# A nanobody against the molybdopterin synthase sulfur carrier subunit

A valine stands out in the C-terminal tail of the molybdopterin synthase sulfur carrier subunit from Xanthomonadales, set between a pair of prolines and the closing serine and glycines. The nanobody covers this tail and the strands beside it. All structures and outcomes here are computed rather than measured, so they may be mistaken.

Target sequence: MSVTVTVLYFASLREAAGIEREQVQTAAADLRALYAELDARHGLRWPSQRLRVAVDGAFVGWDDALREGSEVVFIPPVSGG

Starting nanobody: EVQLVESGGGLVQAGGSLRLSCAASGFTGIFDSMDWYRQAPGKQRVVVASIMGGGRTVYSNSVKGRFTISRDNAKNTVYLQMNSLKPEDTAVYYCAAIYIDPSTGIDYDYWGQGTQVTVSS

Co-folded model of the target and the binder:
């Protein structure tokens, strides 16, 4: 079963992906799997452990499931945090 | 040298409001994100809110709907408007800023010293 989400890339992720946003149809079970798929597609170069992820304006966990029509944002690393 | 200085903390009763400010000096660009973190006694520091260079905001679920992050790029200042405060919001609040050098991809992060917020019941 697949869902469609909108993915936003910021800062170095936007530079690596070459785009600011895209619609993605995916069968990924969670945000970690989604990121792995997009990393393979674009060469994002950051492991998910270095990033934070947000859905519809709220910080979420990497093991949270995707929801149809949601907006997924991958957020730059904060090295001290 | 980049310095972040928080202000606006204090003691407030539950249900009250505070507005925190964080002014950045020694930086001539626009940060890729500016964040608020908080650390309650005996707990780990956790992210509360982020505002990215394009103005997009993200909140932790515990504060979404009650807190609003904003920034003034001309002053290199980020704000946190805190409404409907609860005793569990008591913490030291820290400002952080991230700059990612577009030519190298190297990220730099900066932290303030913190401002205490205490919410009494």
């Amino acid at each position: 079963m697949s869902v469609t989400v909108t993915v936003l890339y910021f800062a170095s992720l936007r530079e690596a992906a070459g785009i600011e946003r895209e619609q993605v149809q995916t069968a990924a079970a969670d945000l970690r799997a989604l990121y792995a798929e997009l990393d393979a597609r674009h060469g994002l170069r950051w492991p998910s452990q270095r990033l934070r992820v947000a859905v519809d304006g709220a910080f979420v966990g990497w093991d949270d499931a995707l929801r149809e029509g949601s907006e997924v944002v991958f957020i730059p690393p904060v090295s001290g945090g | 040298e980049v310095q972040l200085v928080e202000s606006g903390g204090g003691l407030v009763q539950a249900g009250g409001s505070l507005r925190l400010s964080c002014a950045a000096s020694g930086f001539t660009g626009i940060f890729d994100s500016m964040d608020w973190y908080r650390q309650a006694p005996g707990k780990q520091r956790v992210v509360v809110a982020s505002i990215m260079g394009g103005g997009r905001t993200v909140y932790s679920n515990s504060v979404k709907g009650r807190f609003t992050i904003s920034r003034d790029n001309a002053k290199n200042t980020v704000y946190l408007q805190m409404n409907s405060l609860k005793p569990e919001d008591t913490a030291v609040y820290y400002c952080a800023a991230i700059y990612i050098d577009p030519s190298t991809g190297i990220d730099y992060d900066y932290w303030g010293q913190g401002t205490q917020v205490t919410v009494s019941s």

Numbering runs sequentially along each chain, without an antibody scheme. At the start, binder I98 and W111 rest on that valine, target V78, while CDR2 lies across target F10, F59 and I75. Each design is made from and compared with the working design, the best one so far.

## CDR3 and the target's tail

Q: Binder P102, in CDR3, only grazes target E15. What does P102T do?

A: It is predicted to be neutral, and proline stays. Threonine makes equally little contact with target E15, suggesting a peripheral position.

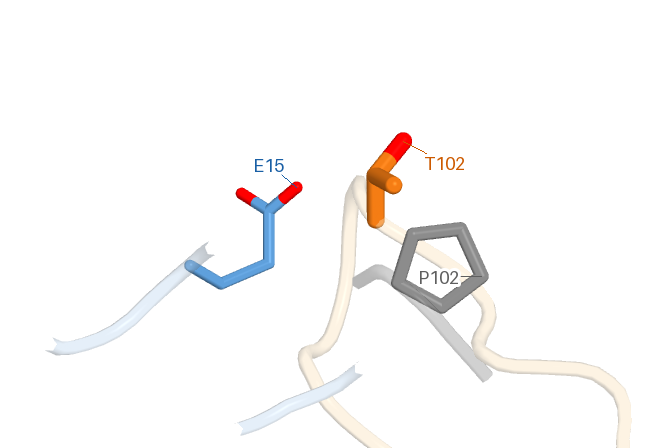
P102T beside target E15, with the old side chain gray, the new one orange and the target blue. These views use one predicted model apiece and draw its polar contacts as dashes; the text follows the consensus of the predictions, so the two can differ.

Q: Binder D109 lies against target S79 and hydrogen-bonds to it and to the backbone of target G80. How does D109S fare?

A: Computed binding goes up, and S109 enters the working design. Serine sits against target V78 and S79, bonding to the latter's side chain and backbone. Binder R45 and W111 gain hydrogen bonds to the backbone of target G81 and G80, respectively. A small, uncharged residue probably lets the tail settle closer.

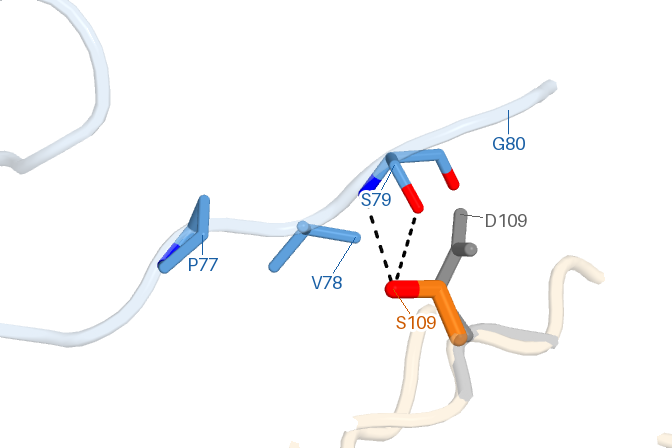
D109S with target V78, S79 and G80.

Q: Binder S109 contacts target V78 and hydrogen-bonds to target S79. What follows from S109L?

A: It is predicted to be strongly deleterious, so serine stays. Leucine touches both residues, but the hydrogen bonds disappear, as do bonds from binder R45 and W111 to the tail. Nonpolar bulk seems a poor replacement for the hydroxyl.

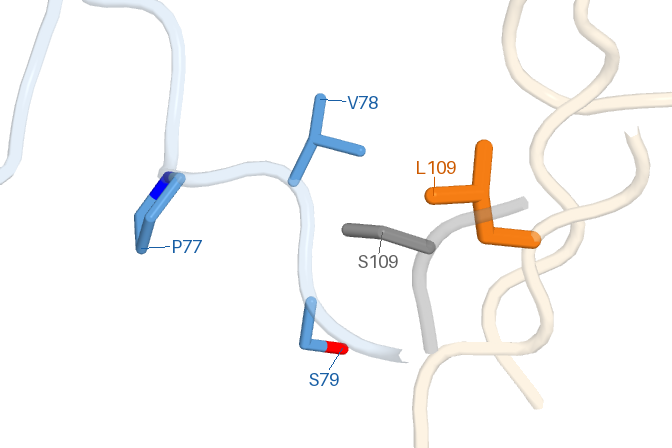
S109L with target P77, V78 and S79.

## CDR2 and the hydrophobic patch

Q: In the working design, binder M52 rests on target F10 and V73. What is the effect of M52W?

A: Computed binding goes down, and methionine remains. Tryptophan meets target F10 and I75, so the contact is still hydrophobic, but its large, rigid ring may fit less comfortably.

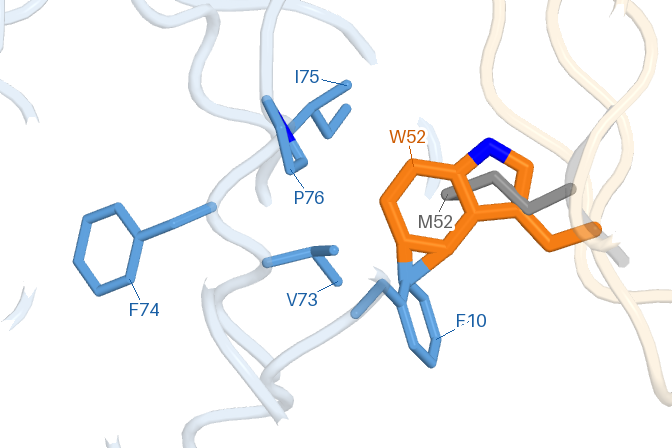
M52W with target F10, V73 and I75.

Q: What if M52F replaces that same methionine on target F10 and V73?

A: The substitution is predicted to be tolerated, without a gain, and is not kept. Phenylalanine also meets target F10 and I75, and binder D32 gains a salt bridge to target R14. The patch apparently accommodates the smaller ring.

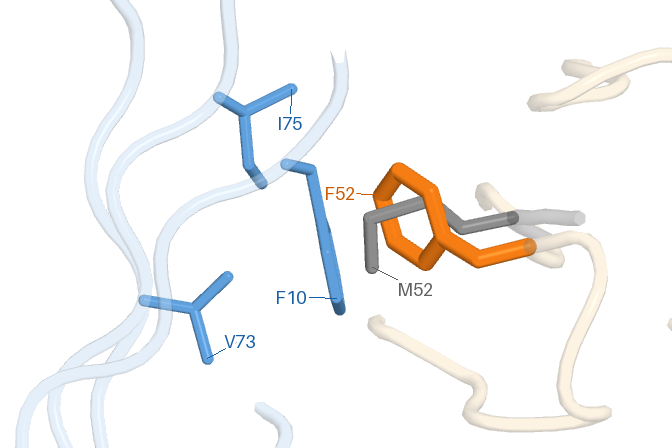
M52F with target F10, V73 and I75.

## CDR3 between tail and helix

Q: Binder I98 leans on target V78. How does I98D compare?

A: It is computed to be unfavorable and is dropped. Aspartate scarcely reaches target P77 and V78, and binder R45 and W111 lose contacts with the terminal glycines. A charge probably suits this nonpolar stretch poorly.

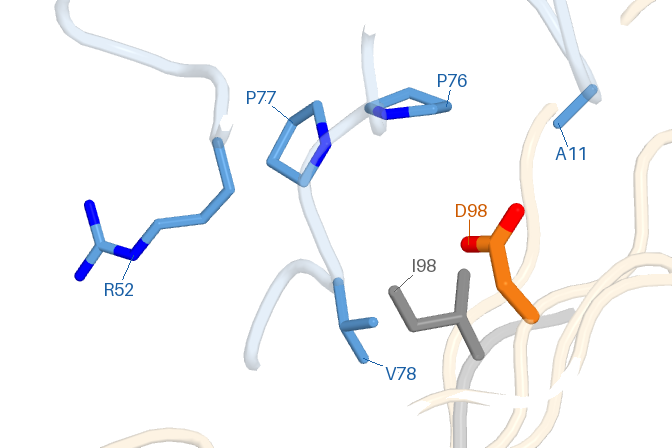
I98D with target P76, P77 and V78.

Q: Binder I100 touches target A11 and P76. What happens with I100Y?

A: Computed binding goes up sharply, and Y100 is carried forward. Tyrosine lies along target A11, S12 and E15, while binder D107 engages target S12 and binder D32 forms a salt bridge with target R14. The longer aromatic side chain seems to extend the interface onto the helix.

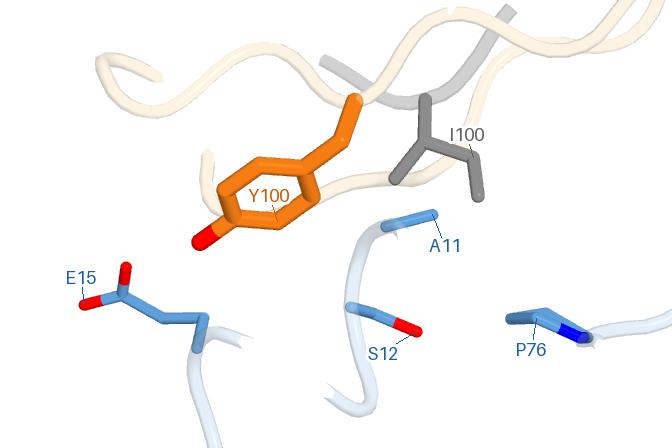
I100Y with target A11, S12, E15 and P76.

## CDR2 and the loop around target G57

Q: Binder V58 contacts target A54, G57, A58 and F59. What does V58A change?

A: Computed binding stays about level, and valine remains. Alanine keeps only target F59. Binder M52 picks up target V73, while binder Y37 loses a hydrogen bond to target R52. Valine's extra contacts appear dispensable.

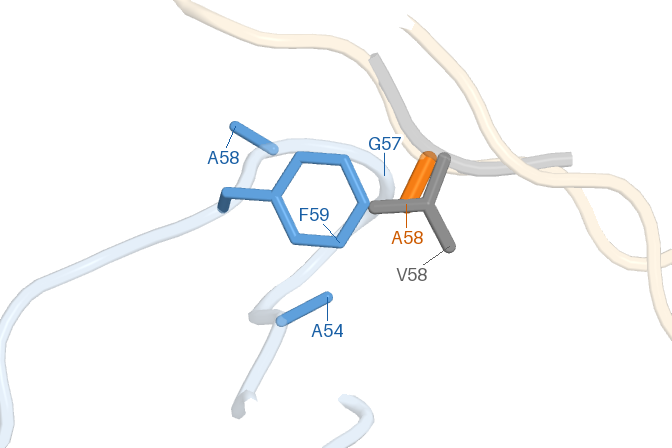
V58A with target A54, G57, A58 and F59.

Q: How does V58L fare in place of that valine, against the same target residues?

A: It is predicted to be neutral and is not adopted. Leucine gives up target A58 and reaches target V73 and I75. Size may matter little here because neighboring binder Y59 holds this loop through backbone hydrogen bonds.

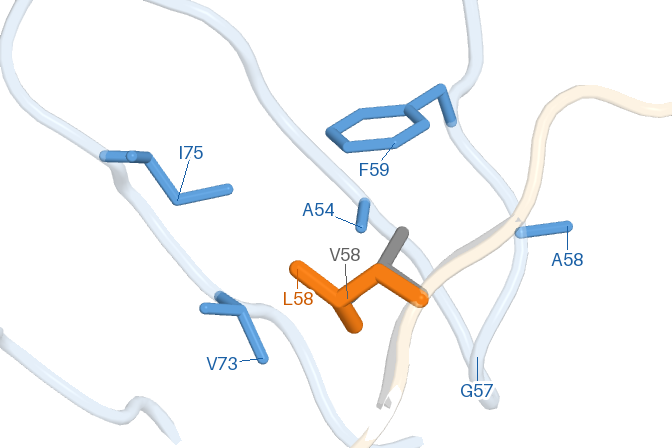
V58L with target A54, F59, V73 and I75.

## CDR1

Q: Binder D32 touches target A11 and forms a salt bridge with target R14. What comes of D32H?

A: It is predicted to be damaging, so aspartate stays. Histidine still touches target A11 but lacks the salt bridge, suggesting that negative charge is useful near the arginine.

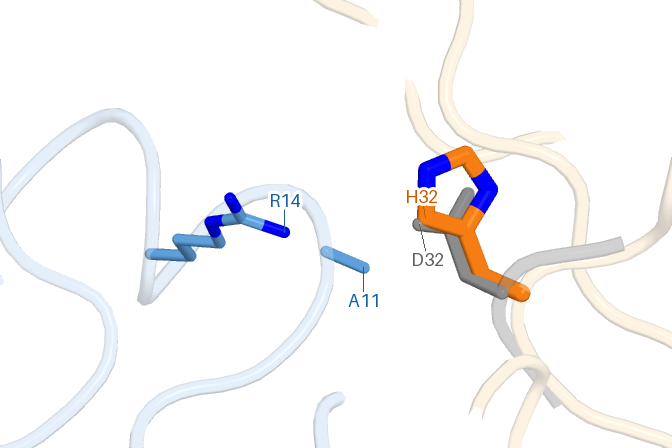
D32H with target A11 and R14.

Q: Binder S33 has no consistent contact with the target. What does S33I do?

A: This one is predicted to be beneficial, and I33 joins the working design. Isoleucine reaches target I75 and P76, probably filling a nonpolar gap. Binder D35 also gains a salt bridge to target R52, and binder A96 meets target V78.

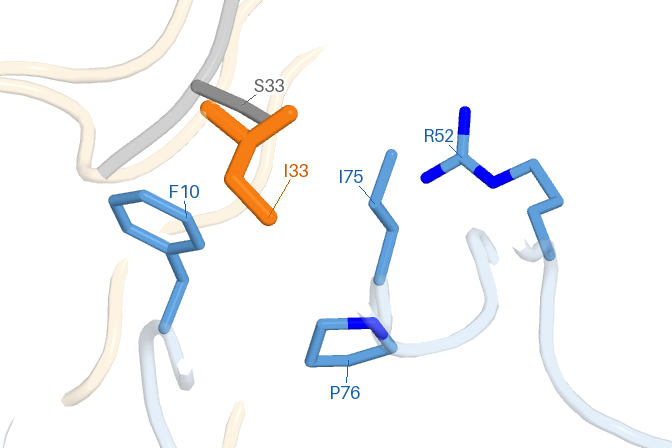
S33I with target F10, R52, I75 and P76.

Q: With binder I33 against target I75 and P76, how does I33V compare?

A: Computed binding barely moves, and isoleucine is retained. Valine touches only target I75, which suggests that a branched hydrophobic group there supplies most of the benefit.

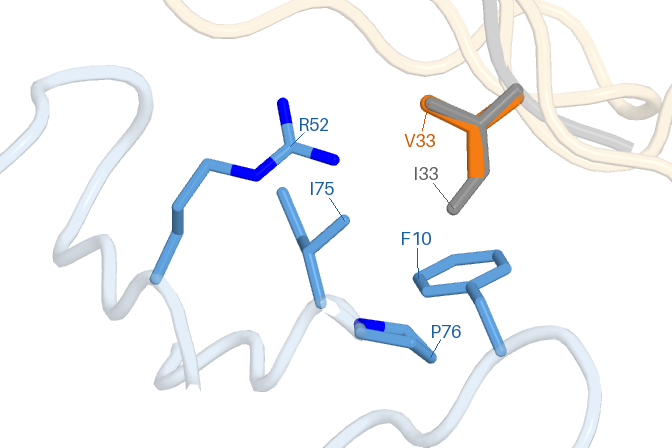
I33V with target I75 and P76.

## The edge of CDR2

Q: Binder T57 just brushes target G57. What is the effect of T57L?

A: It is predicted to be neutral, so threonine stays. Leucine likewise only skims target G57, probably too lightly to matter. Elsewhere, binder R56 gains contact with target F10, and binder S109 loses a hydrogen bond to target S79.

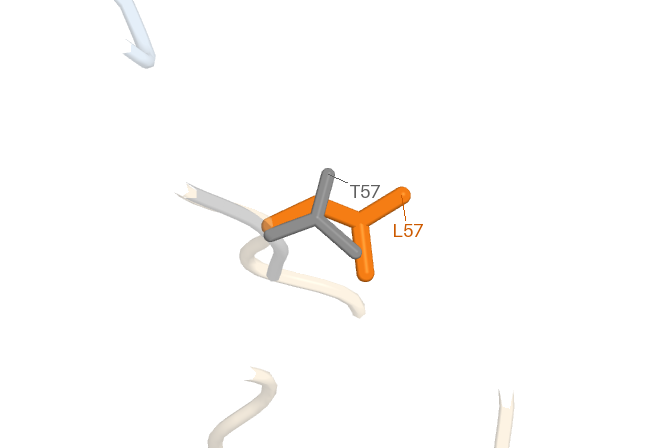
T57L, with no target residue near enough to be drawn.

## The tail and the hydrophobic patch

Q: Binder S109 still contacts target V78 and hydrogen-bonds to target S79. What does S109L do now that the binder carries I33 and Y100?

A: It is computed to be unfavorable, and serine is kept. Leucine touches only target V78, and binder R45, A96 and I98 each lose contact with part of the tail. As before, the small hydroxyl-bearing residue seems to help seat this segment.

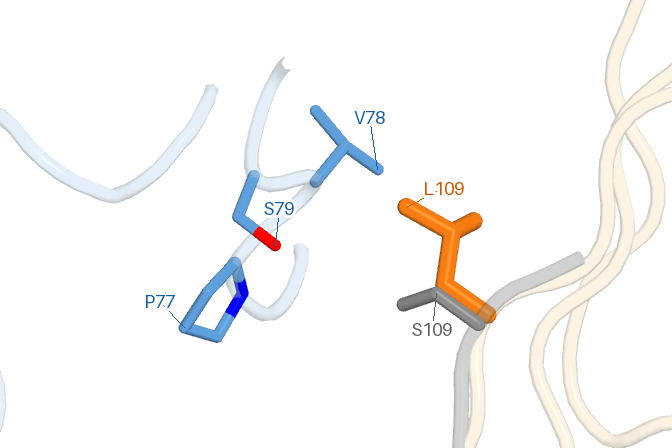
S109L with target P77, V78 and S79.

Q: Binder M52 now lies on target F10 and I75. How does M52F fare in this setting?

A: Computed binding is essentially unchanged, leaving methionine in place. Phenylalanine keeps the same partners and appears to do the same job. Binder V47 gains contact with target R52, while binder A96 loses target V78.

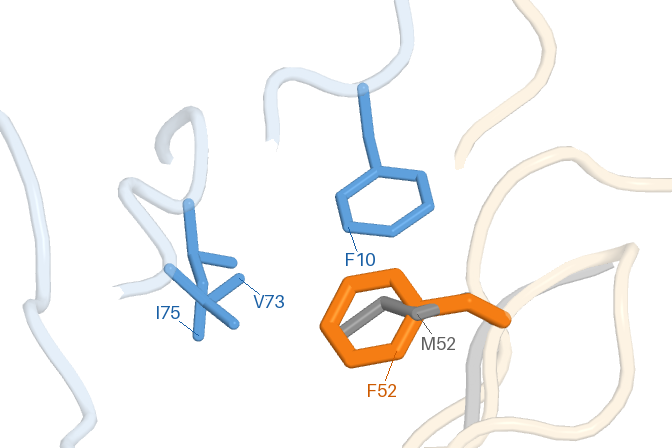
M52F with target F10, V73 and I75.

## CDR3 at target S12 and V78

Q: Binder D107 sits against target S12, hydrogen-bonding to its backbone and side chain. What follows from D107V?

A: Computed binding goes down, and aspartate stays. Valine hardly touches target S12, and its side chain cannot accept hydrogen bonds. That loss likely outweighs a new contact between binder R56 and target F10.

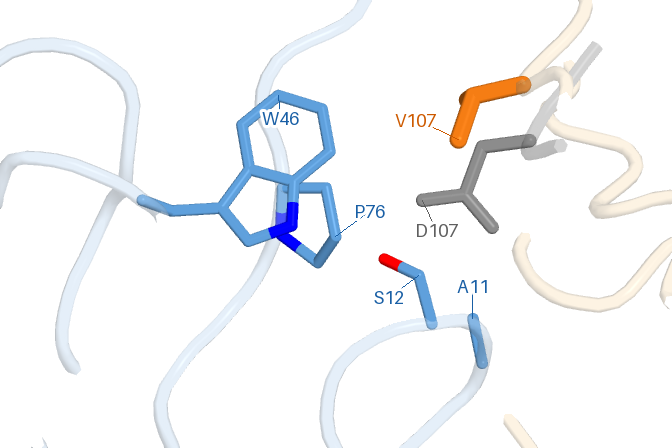
D107V with target A11, S12, W46 and P76.

Q: Binder I98 rests against target P76 and V78. What happens with I98W?

A: It is predicted to be severely damaging and is rejected. Tryptophan keeps only target V78, and binder Y37, R45 and D107 lose hydrogen bonds to target R52, G81 and S12, respectively. Such scattered losses suggest that the bulky ring pries the surfaces apart.

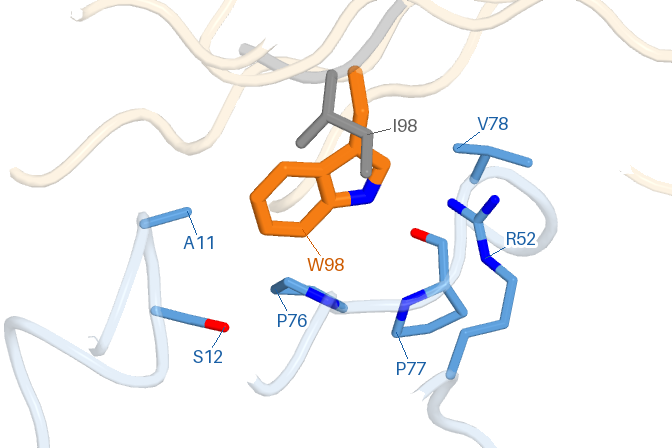
I98W with target S12, R52, P76 and V78.

## The whole interface

The best design overall carries S33I + I100Y + D109S, and its computed binding is far above that of the start.

Final nanobody: EVQLVESGGGLVQAGGSLRLSCAASGFTGIFDIMDWYRQAPGKQRVVVASIMGGGRTVYSNSVKGRFTISRDNAKNTVYLQMNSLKPEDTAVYYCAAIYYDPSTGIDYSYWGQGTQVTVSS

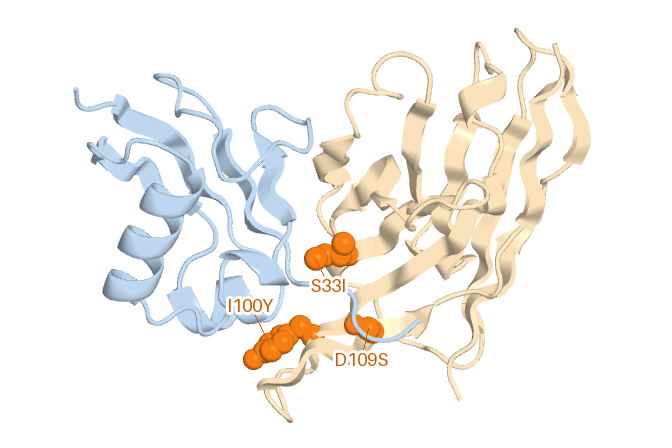
The final complex, with the target pale blue, the binder pale orange and the side chains that differ from the start as orange spheres.

Along the target's tail, the predictions favor a medium-sized hydrophobic residue at binder position 98 and a small hydrogen-bonding serine at 109. Near the target's helix, they favor tyrosine at binder position 100 and aspartate at 107 and 32, although the salt bridge from binder D32 is not evident in the final model. Over target F10 and I75, they favor isoleucine or valine at binder position 33 and methionine or phenylalanine at 52.

Binder positions 57, 58 and 102 tolerate the substitutions tried. The predictions argue against tryptophan at binder positions 52 and 98, aspartate at 98, histidine at 32, and nonpolar replacements for the hydrogen-bonding side chains at 107 and 109.